The target was a toxin from Acidobacteriota, possibly just one domain of the protein.

Target sequence: MRTIKVAATATEDLQEIWAYVAQHDTQAANKLIKEITGKFALLRDFPQTGREQYKLLVNLRSFAVKDYLIFYQPFADRIEILRVLHGSRDIESIFDSFLDSL

Starting nanobody, numbered sequentially along the chain: EVQLVESGGGLVQAGESLRLSCAASGSIDKIEVTGWYRQPPGKQREGVAAIENDGKKFYAESVKGRFAISKANAKNTVYLQMNSLRPEDTAVYYCKVLIEDPAYWGQGTQVTVSS

Folding the sequences together gives this model.
Amino acid sequence: MRTIKVAATATEDLQEIWAYVAQHDTQAANKLIKEITGKFALLRDFPQTGREQYKLLVNLRSFAVKDYLIFYQPFADRIEILRVLHGSRDIESIFDSFLDSL
Amino acid sequence: EVQLVESGGGLVQAGESLRLSCAASGSIDKIEVTGWYRQPPGKQREGVAAIENDGKKFYAESVKGRFAISKANAKNTVYLQMNSLRPEDTAVYYCKVLIEDPAYWGQGTQVTVSS
Repeated sequence: MRTIKVAATATEDLQEIWAYVAQHDTQAANKLIKEITGKFALLRDFPQTGREQYKLLVNLRSFAVKDYLIFYQPFADRIEILRVLHGSRDIESIFDSFLDSL
Repeated sequence: EVQLVESGGGLVQAGESLRLSCAASGSIDKIEVTGWYRQPPGKQREGVAAIENDGKKFYAESVKGRFAISKANAKNTVYLQMNSLRPEDTAVYYCKVLIEDPAYWGQGTQVTVSS
């Protein structure tokens, strides 16, 4: 079975999402994070479920959970969760900055 | 402490259908996802289909349009309807449930599709 690798950037994204939602309701924030992270195992097991995002990065896929997008790369032995971003954000600009920081 | 009993496997000809059943018992209150996985001869186990408690469904690309997962909540049973079967669908099929702790697996049921 494949493993799941969560990049530090995705962990930071999840922390930011939690903080944003928790301003209004900490239980809702906890539930949202669990709902998002609960999809990681499904994406590991069904890696082609997400929409191809070739124009952003080769071998990148995205999967929607509520208003958020999970960005991941599937490999034969693992999936890598790279970012988790609100769908209203400027995804192209965020990925340009992300790739420049590599 | 979840027990899973798979059934419905067998030998069929290409183009025919089978329906697999996975009946769950025991401490089933916290099951979040139930899925079907298969291990073809000489290959690694792979995901086939999964269903979440809210009814959302997931399929491997190789089975989309041919297989359908469903659940009967009153029976604590998840079904895999396998239509238009092909020889490459030959595998041992396993049921798996995901709870927050480790997953639970069934014993497996053999599906053999001859040409």

All structures and outcomes here came from computational prediction, and none has been checked by experiment.

The first mutant, Y59→V/K96→Q, was predicted to decline in affinity from the starting design. The binder's Y59, in CDR2, had only grazed target F46, while its K96, in CDR3, had sat near the like charge of target R44. Glutamine might have been expected to relieve that repulsion, but the mutant could not be placed reliably on the target, and the old contacts did not explain the decline.

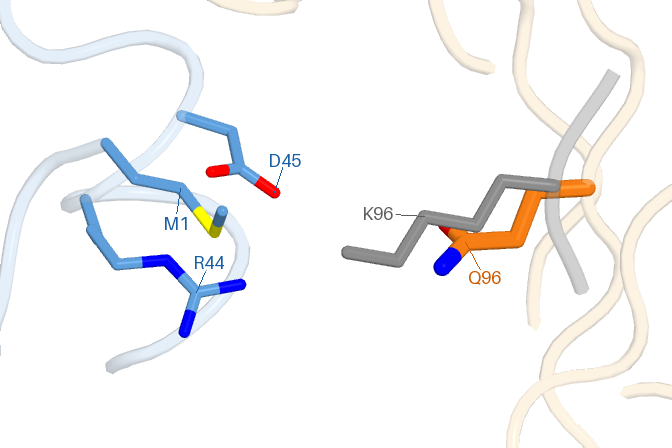
The K96→Q swap beside target M1, R44 and D45, with the old side chain in gray, the new one in orange and target residues in blue. Each close-up shows one of several predicted models, with close polar atoms joined by dashes; the discussion ignores those that don't recur across predictions.

For E52→W/F58→Y, the predicted outcome against the running best, still the starting design, was a large loss. In CDR2, E52 had formed a salt bridge with target K39 and rested against target L42, while F58 had lain across a largely hydrophobic patch made of target L42, F46, T49 and F63. No dependable binding mode emerged. Replacing an acid with a bulky, neutral ring was plausibly the more disruptive swap, since tyrosine only added a hydroxyl.

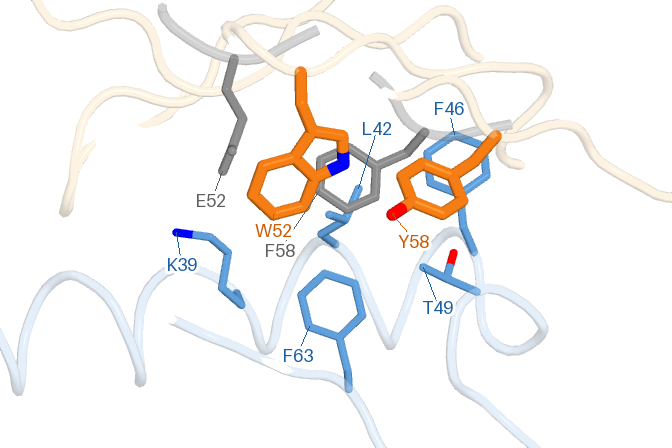
The E52→W and F58→Y swaps with target K39, L42, F46, T49 and F63.

The E52→N/L98→I mutant was predicted to be far less able to bind than the running best, and its position on the target was uncertain. The binder's L98, in CDR3, had made no consistent contact. Asparagine at 52 was polar but uncharged, so it could not reproduce the salt bridge to target K39, which seemed the likelier cause.

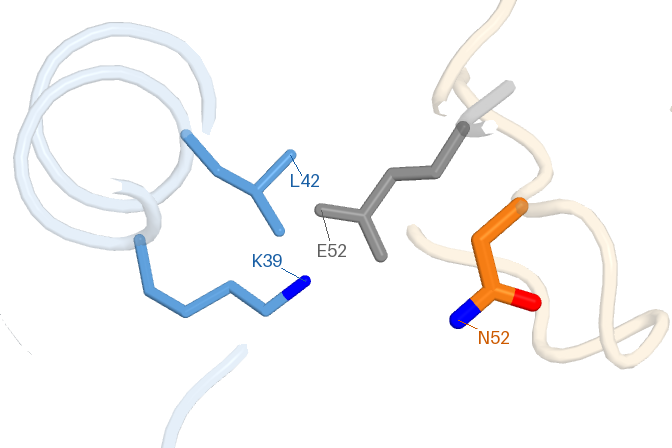
The E52→N swap with target K39 and L42.

My read of the prediction for E52→D/F58→I was a large loss in affinity relative to the running best. Aspartate kept the charge facing target K39 on a shorter side chain, and isoleucine replaced the flat ring that had covered the hydrophobic patch. A branched aliphatic group may have covered that surface poorly, but with no trustworthy model of the complex, the two effects could not be separated.

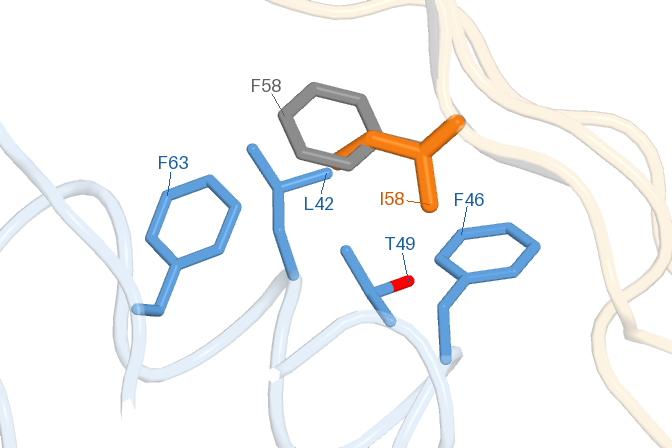
The F58→I swap, laid onto the earlier design's pose, with target L42, F46, T49 and F63.

With A50→S/E52→D, predicted binding suffered badly against the running best. The binder's A50, in CDR2, had set its methyl group against target F46. Serine brought a hydroxyl to that nonpolar contact, possibly at a cost, while the acid facing target K39 was again shortened. This mutant also lacked a reliable placement, and the starting design remained the running best.

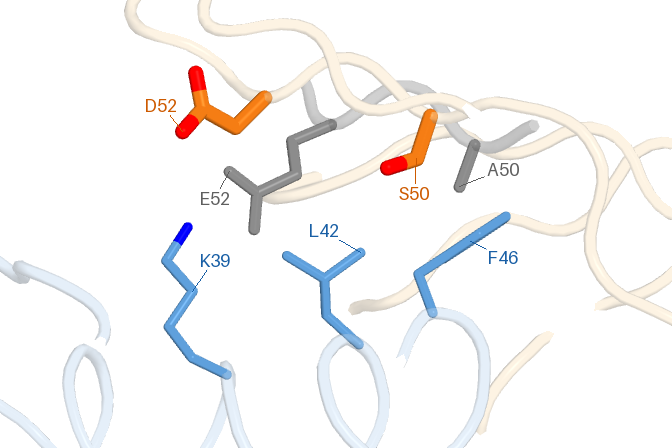
The A50→S and E52→D swaps with target K39, L42 and F46.

The affinity predicted for F58→Y/E100→D was an improvement over the running best. Tyrosine covered target L42, F46, T49 and F63 just as phenylalanine had. In CDR3, aspartate kept the salt bridge to target K34, on a helix, while giving up glutamate's additional packing against it. Both swaps preserved the essential chemistry, though the contacts did not show where the gain arose. Both were carried forward.

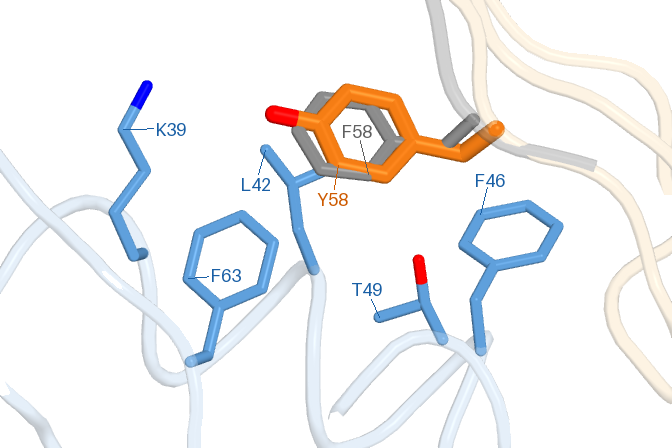
The F58→Y swap with target K39, L42, F46, T49 and F63.

For Y59→F/D100→W, the computed outcome against the new running best was a loss. Phenylalanine at 59 brushed target F46 much as tyrosine had. Tryptophan at 100 leaned against target K34 but could not form a salt bridge, which suggested that nonpolar contact with this lysine was a poor substitute for charge pairing.

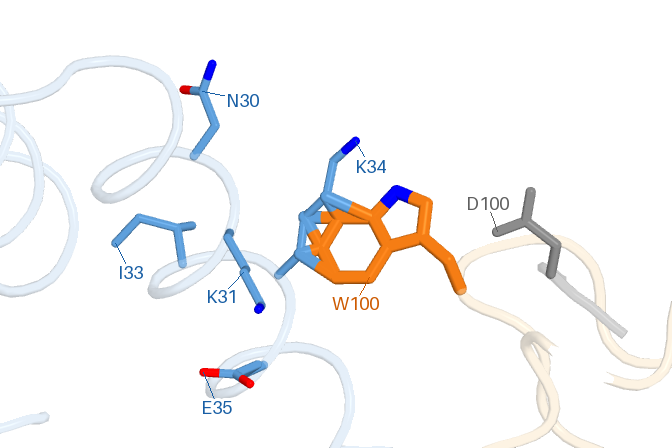
The D100→W swap with target N30, K31, I33, K34 and E35.

The Y58→F/K96→Y mutant was expected to bind less well than the running best. Phenylalanine held on to target L42, F46 and F63 but lost T49. In the running best, the binder's K96 had formed a salt bridge with target D45 despite lying near target R44, whereas tyrosine only skimmed D45 and F46. A new contact between binder W105 and target M1 apparently did not compensate.

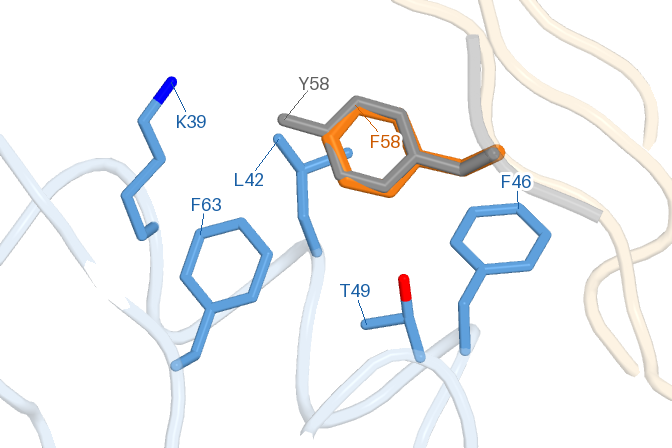
The Y58→F swap with target K39, L42, F46, T49 and F63.

I read the prediction for K56→I/L98→V as a gain in affinity over the running best. In CDR2, K56 had rested on target F63, whereas isoleucine made just a glancing contact with target K39. Neither leucine nor valine at 98 engaged the target consistently. Removing a positive charge from the neighborhood of K39 may have helped, but the contacts offered no clear explanation. Both swaps joined the running best.

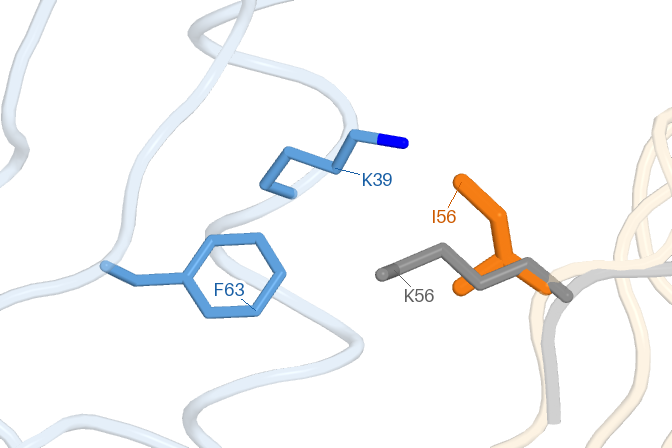
The K56→I swap with target K39 and F63.

With Y58→R/Y59→F, modelled binding fell far below the running best, and no credible arrangement of the complex emerged. The swap at 59 was a conservative one at the edge of target F46. Arginine at 58 replaced an aromatic ring with a flexible, charged side chain over the hydrophobic patch, making it the more likely source of the loss.

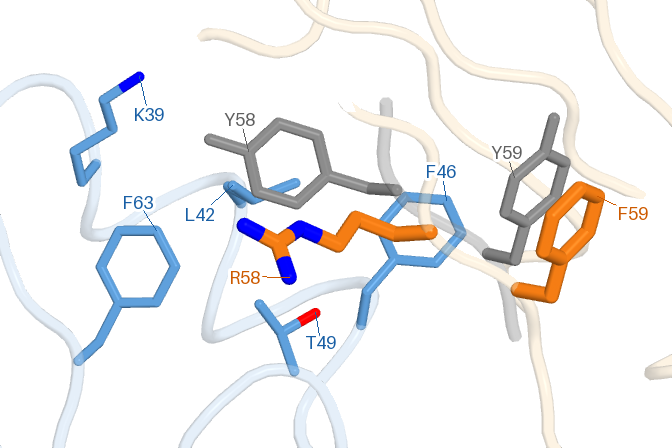
The Y58→R and Y59→F swaps with target K39, L42, F46, T49 and F63.

Predicted affinity for Y59→H/D100→T declined from the running best. Histidine kept the faint contact with target F46. Threonine at 100 only grazed target K34, where aspartate had formed a salt bridge, again suggesting that this lysine was best met by an acid.

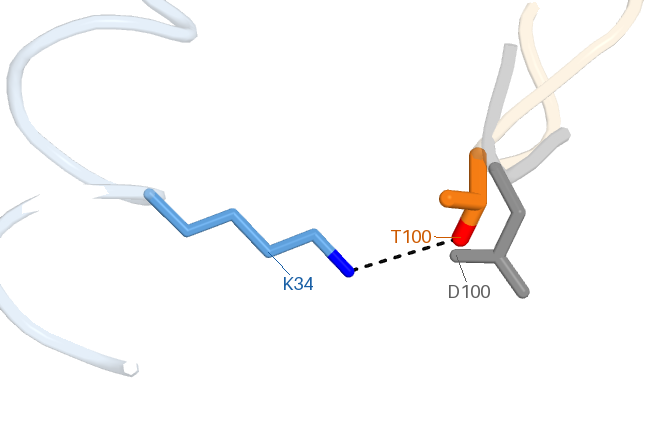
The D100→T swap with target K34.

The computed outcome for A50→V/D100→T, compared with the running best, was a large loss. Threonine again gave up the salt bridge to target K34. Valine still touched target F46, but binder Y58 lost its contact with F46 and binder E52 lost its contact with target L42. Because this mutant fared worse than the previous one, which shared D100→T, I inferred that the larger side chain at 50 was crowding the interface.

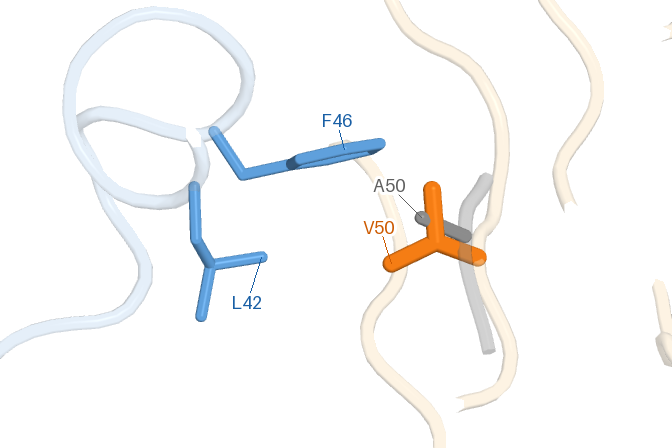
The A50→V swap with target L42 and F46.

The Y58→D/Y59→D mutant was predicted to be much less able to bind than the running best, and it could not be positioned with any certainty. Two aromatic residues had become short acids, one over the hydrophobic patch and one at its rim beside target F46. Lost ring contact and the cost of burying charge could both have contributed.

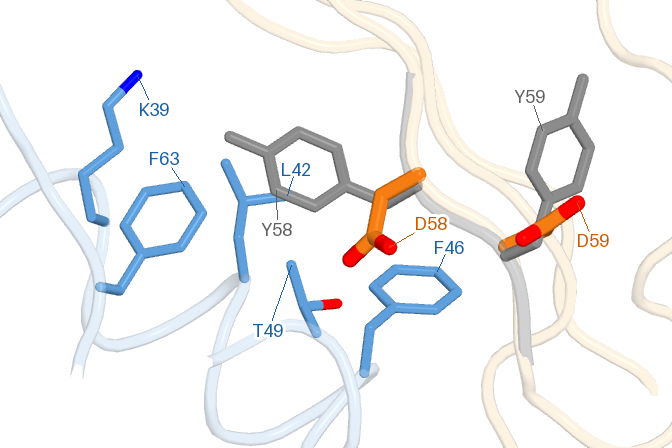
The Y58→D and Y59→D swaps, laid onto the earlier design's pose, with target K39, L42, F46, T49 and F63.

For A50→I/Y58→R, my reading of the prediction was a steep drop in affinity from the running best. Both of these binder positions had touched target F46. Isoleucine added bulk where a methyl group had fitted, and arginine again put charge in place of the ring. Either could have spoiled the fit, and the model gave no dependable complex with which to tell them apart.

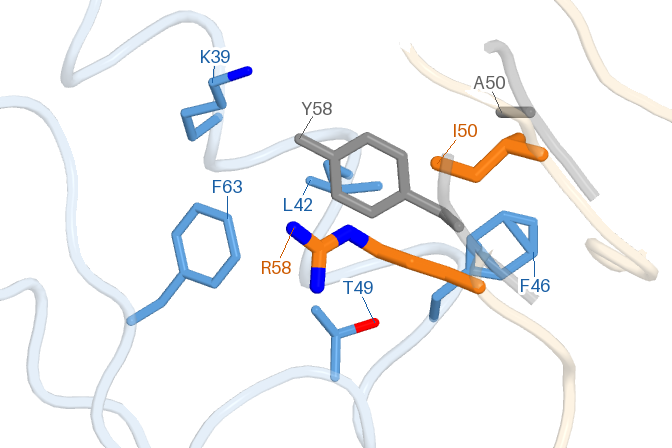
The A50→I and Y58→R swaps with target K39, L42, F46, T49 and F63.

With E32→K/D100→G, predicted binding suffered relative to the running best. The binder's E32, in CDR1, and D100, in CDR3, had both formed salt bridges with target K34. Neither replacement kept a lasting contact with the target. Reversing one charge and removing the other left K34 without those partners, which probably accounted for the decline.

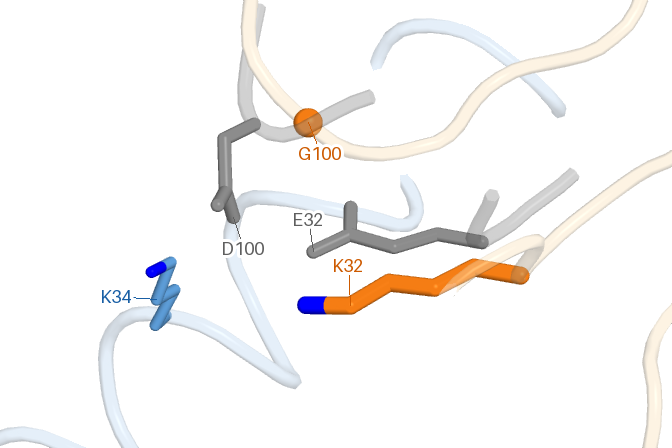
The E32→K and D100→G swaps with target K34.

The affinity computed for Y58→F/Y59→R was a step down from the running best. Phenylalanine reached the same target residues as tyrosine, this time including T49, and arginine brushed target F46 as its predecessor had. The contacts did not explain the result, leaving both the missing hydroxyl and the added charge as candidates.

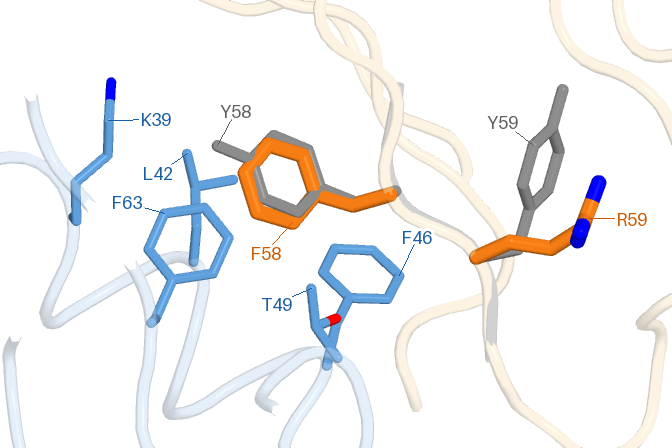
The Y58→F and Y59→R swaps with target K39, L42, F46, T49 and F63.

For Y58→F/K96→G, the predicted outcome against the running best was a loss. Phenylalanine no longer reached target F46, and glycine, though free of repulsion from target R44, made no steady contact. CDR3 appeared to shift: binder V98 met target A41, and binder I99 and D100 made backbone hydrogen bonds to R44. Meanwhile, binder E32 and D100 lost their salt bridges to target K34, a loss the new contacts seemingly could not offset.

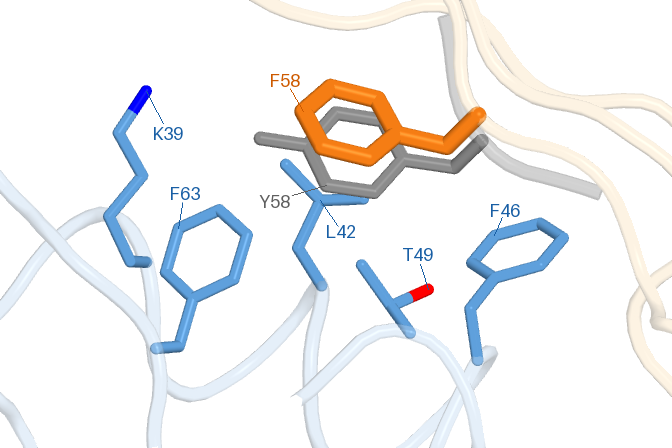
The Y58→F swap with target K39, L42, F46, T49 and F63.

The V33→F/Y58→M mutant was expected to bind far less well than the running best. Phenylalanine at 33, in CDR1, touched target L42 as valine had, and methionine reached the same patch as tyrosine. The binder's framework residue Y37 gained contact with target F46, but binder E32 lost its salt bridge to target K34. Bulk at 33 may have displaced its neighbor, or flexible methionine may have fitted less snugly than a ring.

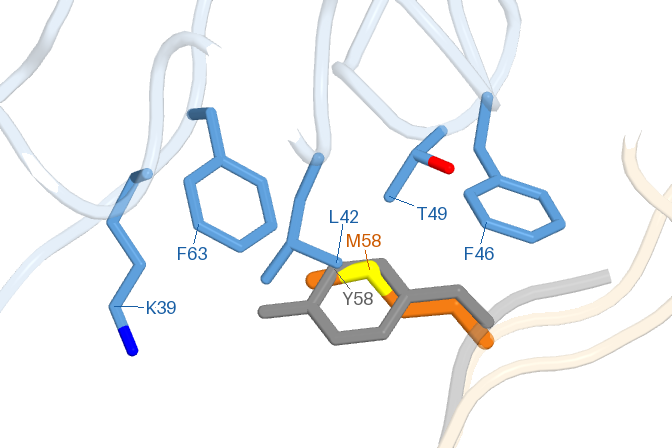
The Y58→M swap with target K39, L42, F46, T49 and F63.

My read of the prediction for V33→S/E52→D was a gain in affinity over the running best. Serine kept the contact with target L42, while aspartate let go of L42 but retained the salt bridge to target K39. Binder D54 now paired with K39 too, and binder I56 settled against target F63. The smaller side chains may have let CDR2 seat more favorably. E52→D had earlier appeared in two heavy predicted losses, so its effect apparently depended on the accompanying residues. Both swaps were kept.

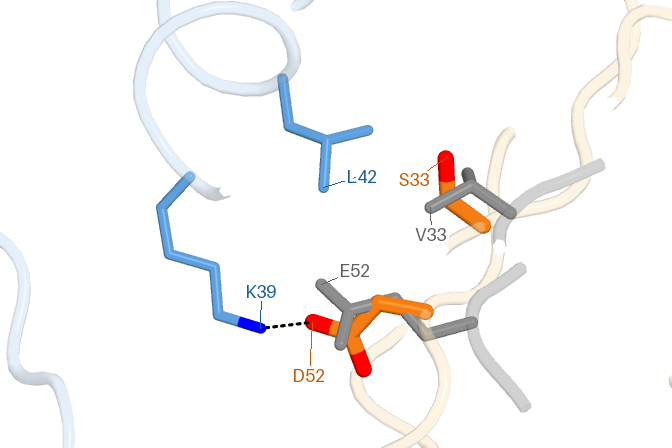
The V33→S and E52→D swaps with target K39 and L42.

That mutant was the best overall, carrying V33→S/E52→D/K56→I/F58→Y/L98→V/E100→D. It was predicted to bind far better than the starting design, with moderate confidence in the modelled interface.

Final sequence: EVQLVESGGGLVQAGESLRLSCAASGSIDKIESTGWYRQPPGKQREGVAAIDNDGIKYYAESVKGRFAISKANAKNTVYLQMNSLRPEDTAVYYCKVVIDDPAYWGQGTQVTVSS

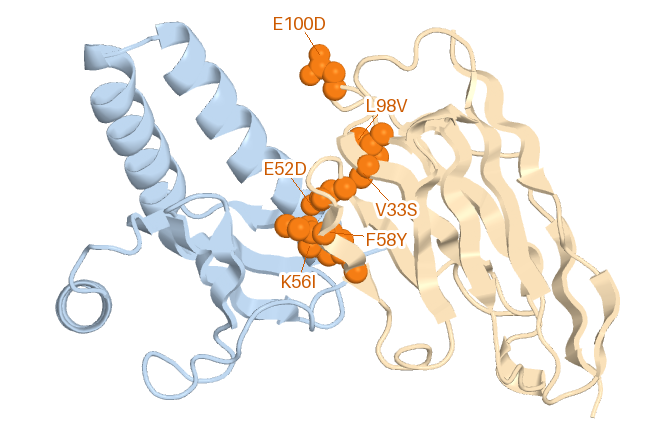
The whole final complex, with the target in pale blue, the binder in pale orange and side chains that differ from the start as orange spheres.

Every swap came paired with another, so the preferences at single positions remained inferences. The predictions favored an aromatic ring, preferably tyrosine, at binder position 58 over target L42, F46, T49 and F63. Around it, they favored small side chains, with alanine at 50 against target F46 and serine at 33 against L42, along with isoleucine at 56 beside F63. They also favored acids facing the target's helical lysines: binder E32 and D100 for K34, and binder D52 and D54 for K39.

Lysine at binder position 96 was worth keeping, since it could pair with target D45 despite the nearby R44. The framework's Y37, hydrogen-bonded to target D45, and E61, against target Q48, completed the interface but were never varied. The predictions disfavored charged or nonaromatic residues at 58, larger or polar ones at 50, bulk at 33, and removal of the acids at 32, 52 or 100. Binder Y59 hardly touched the target, yet no mutant that replaced it was predicted to bind better.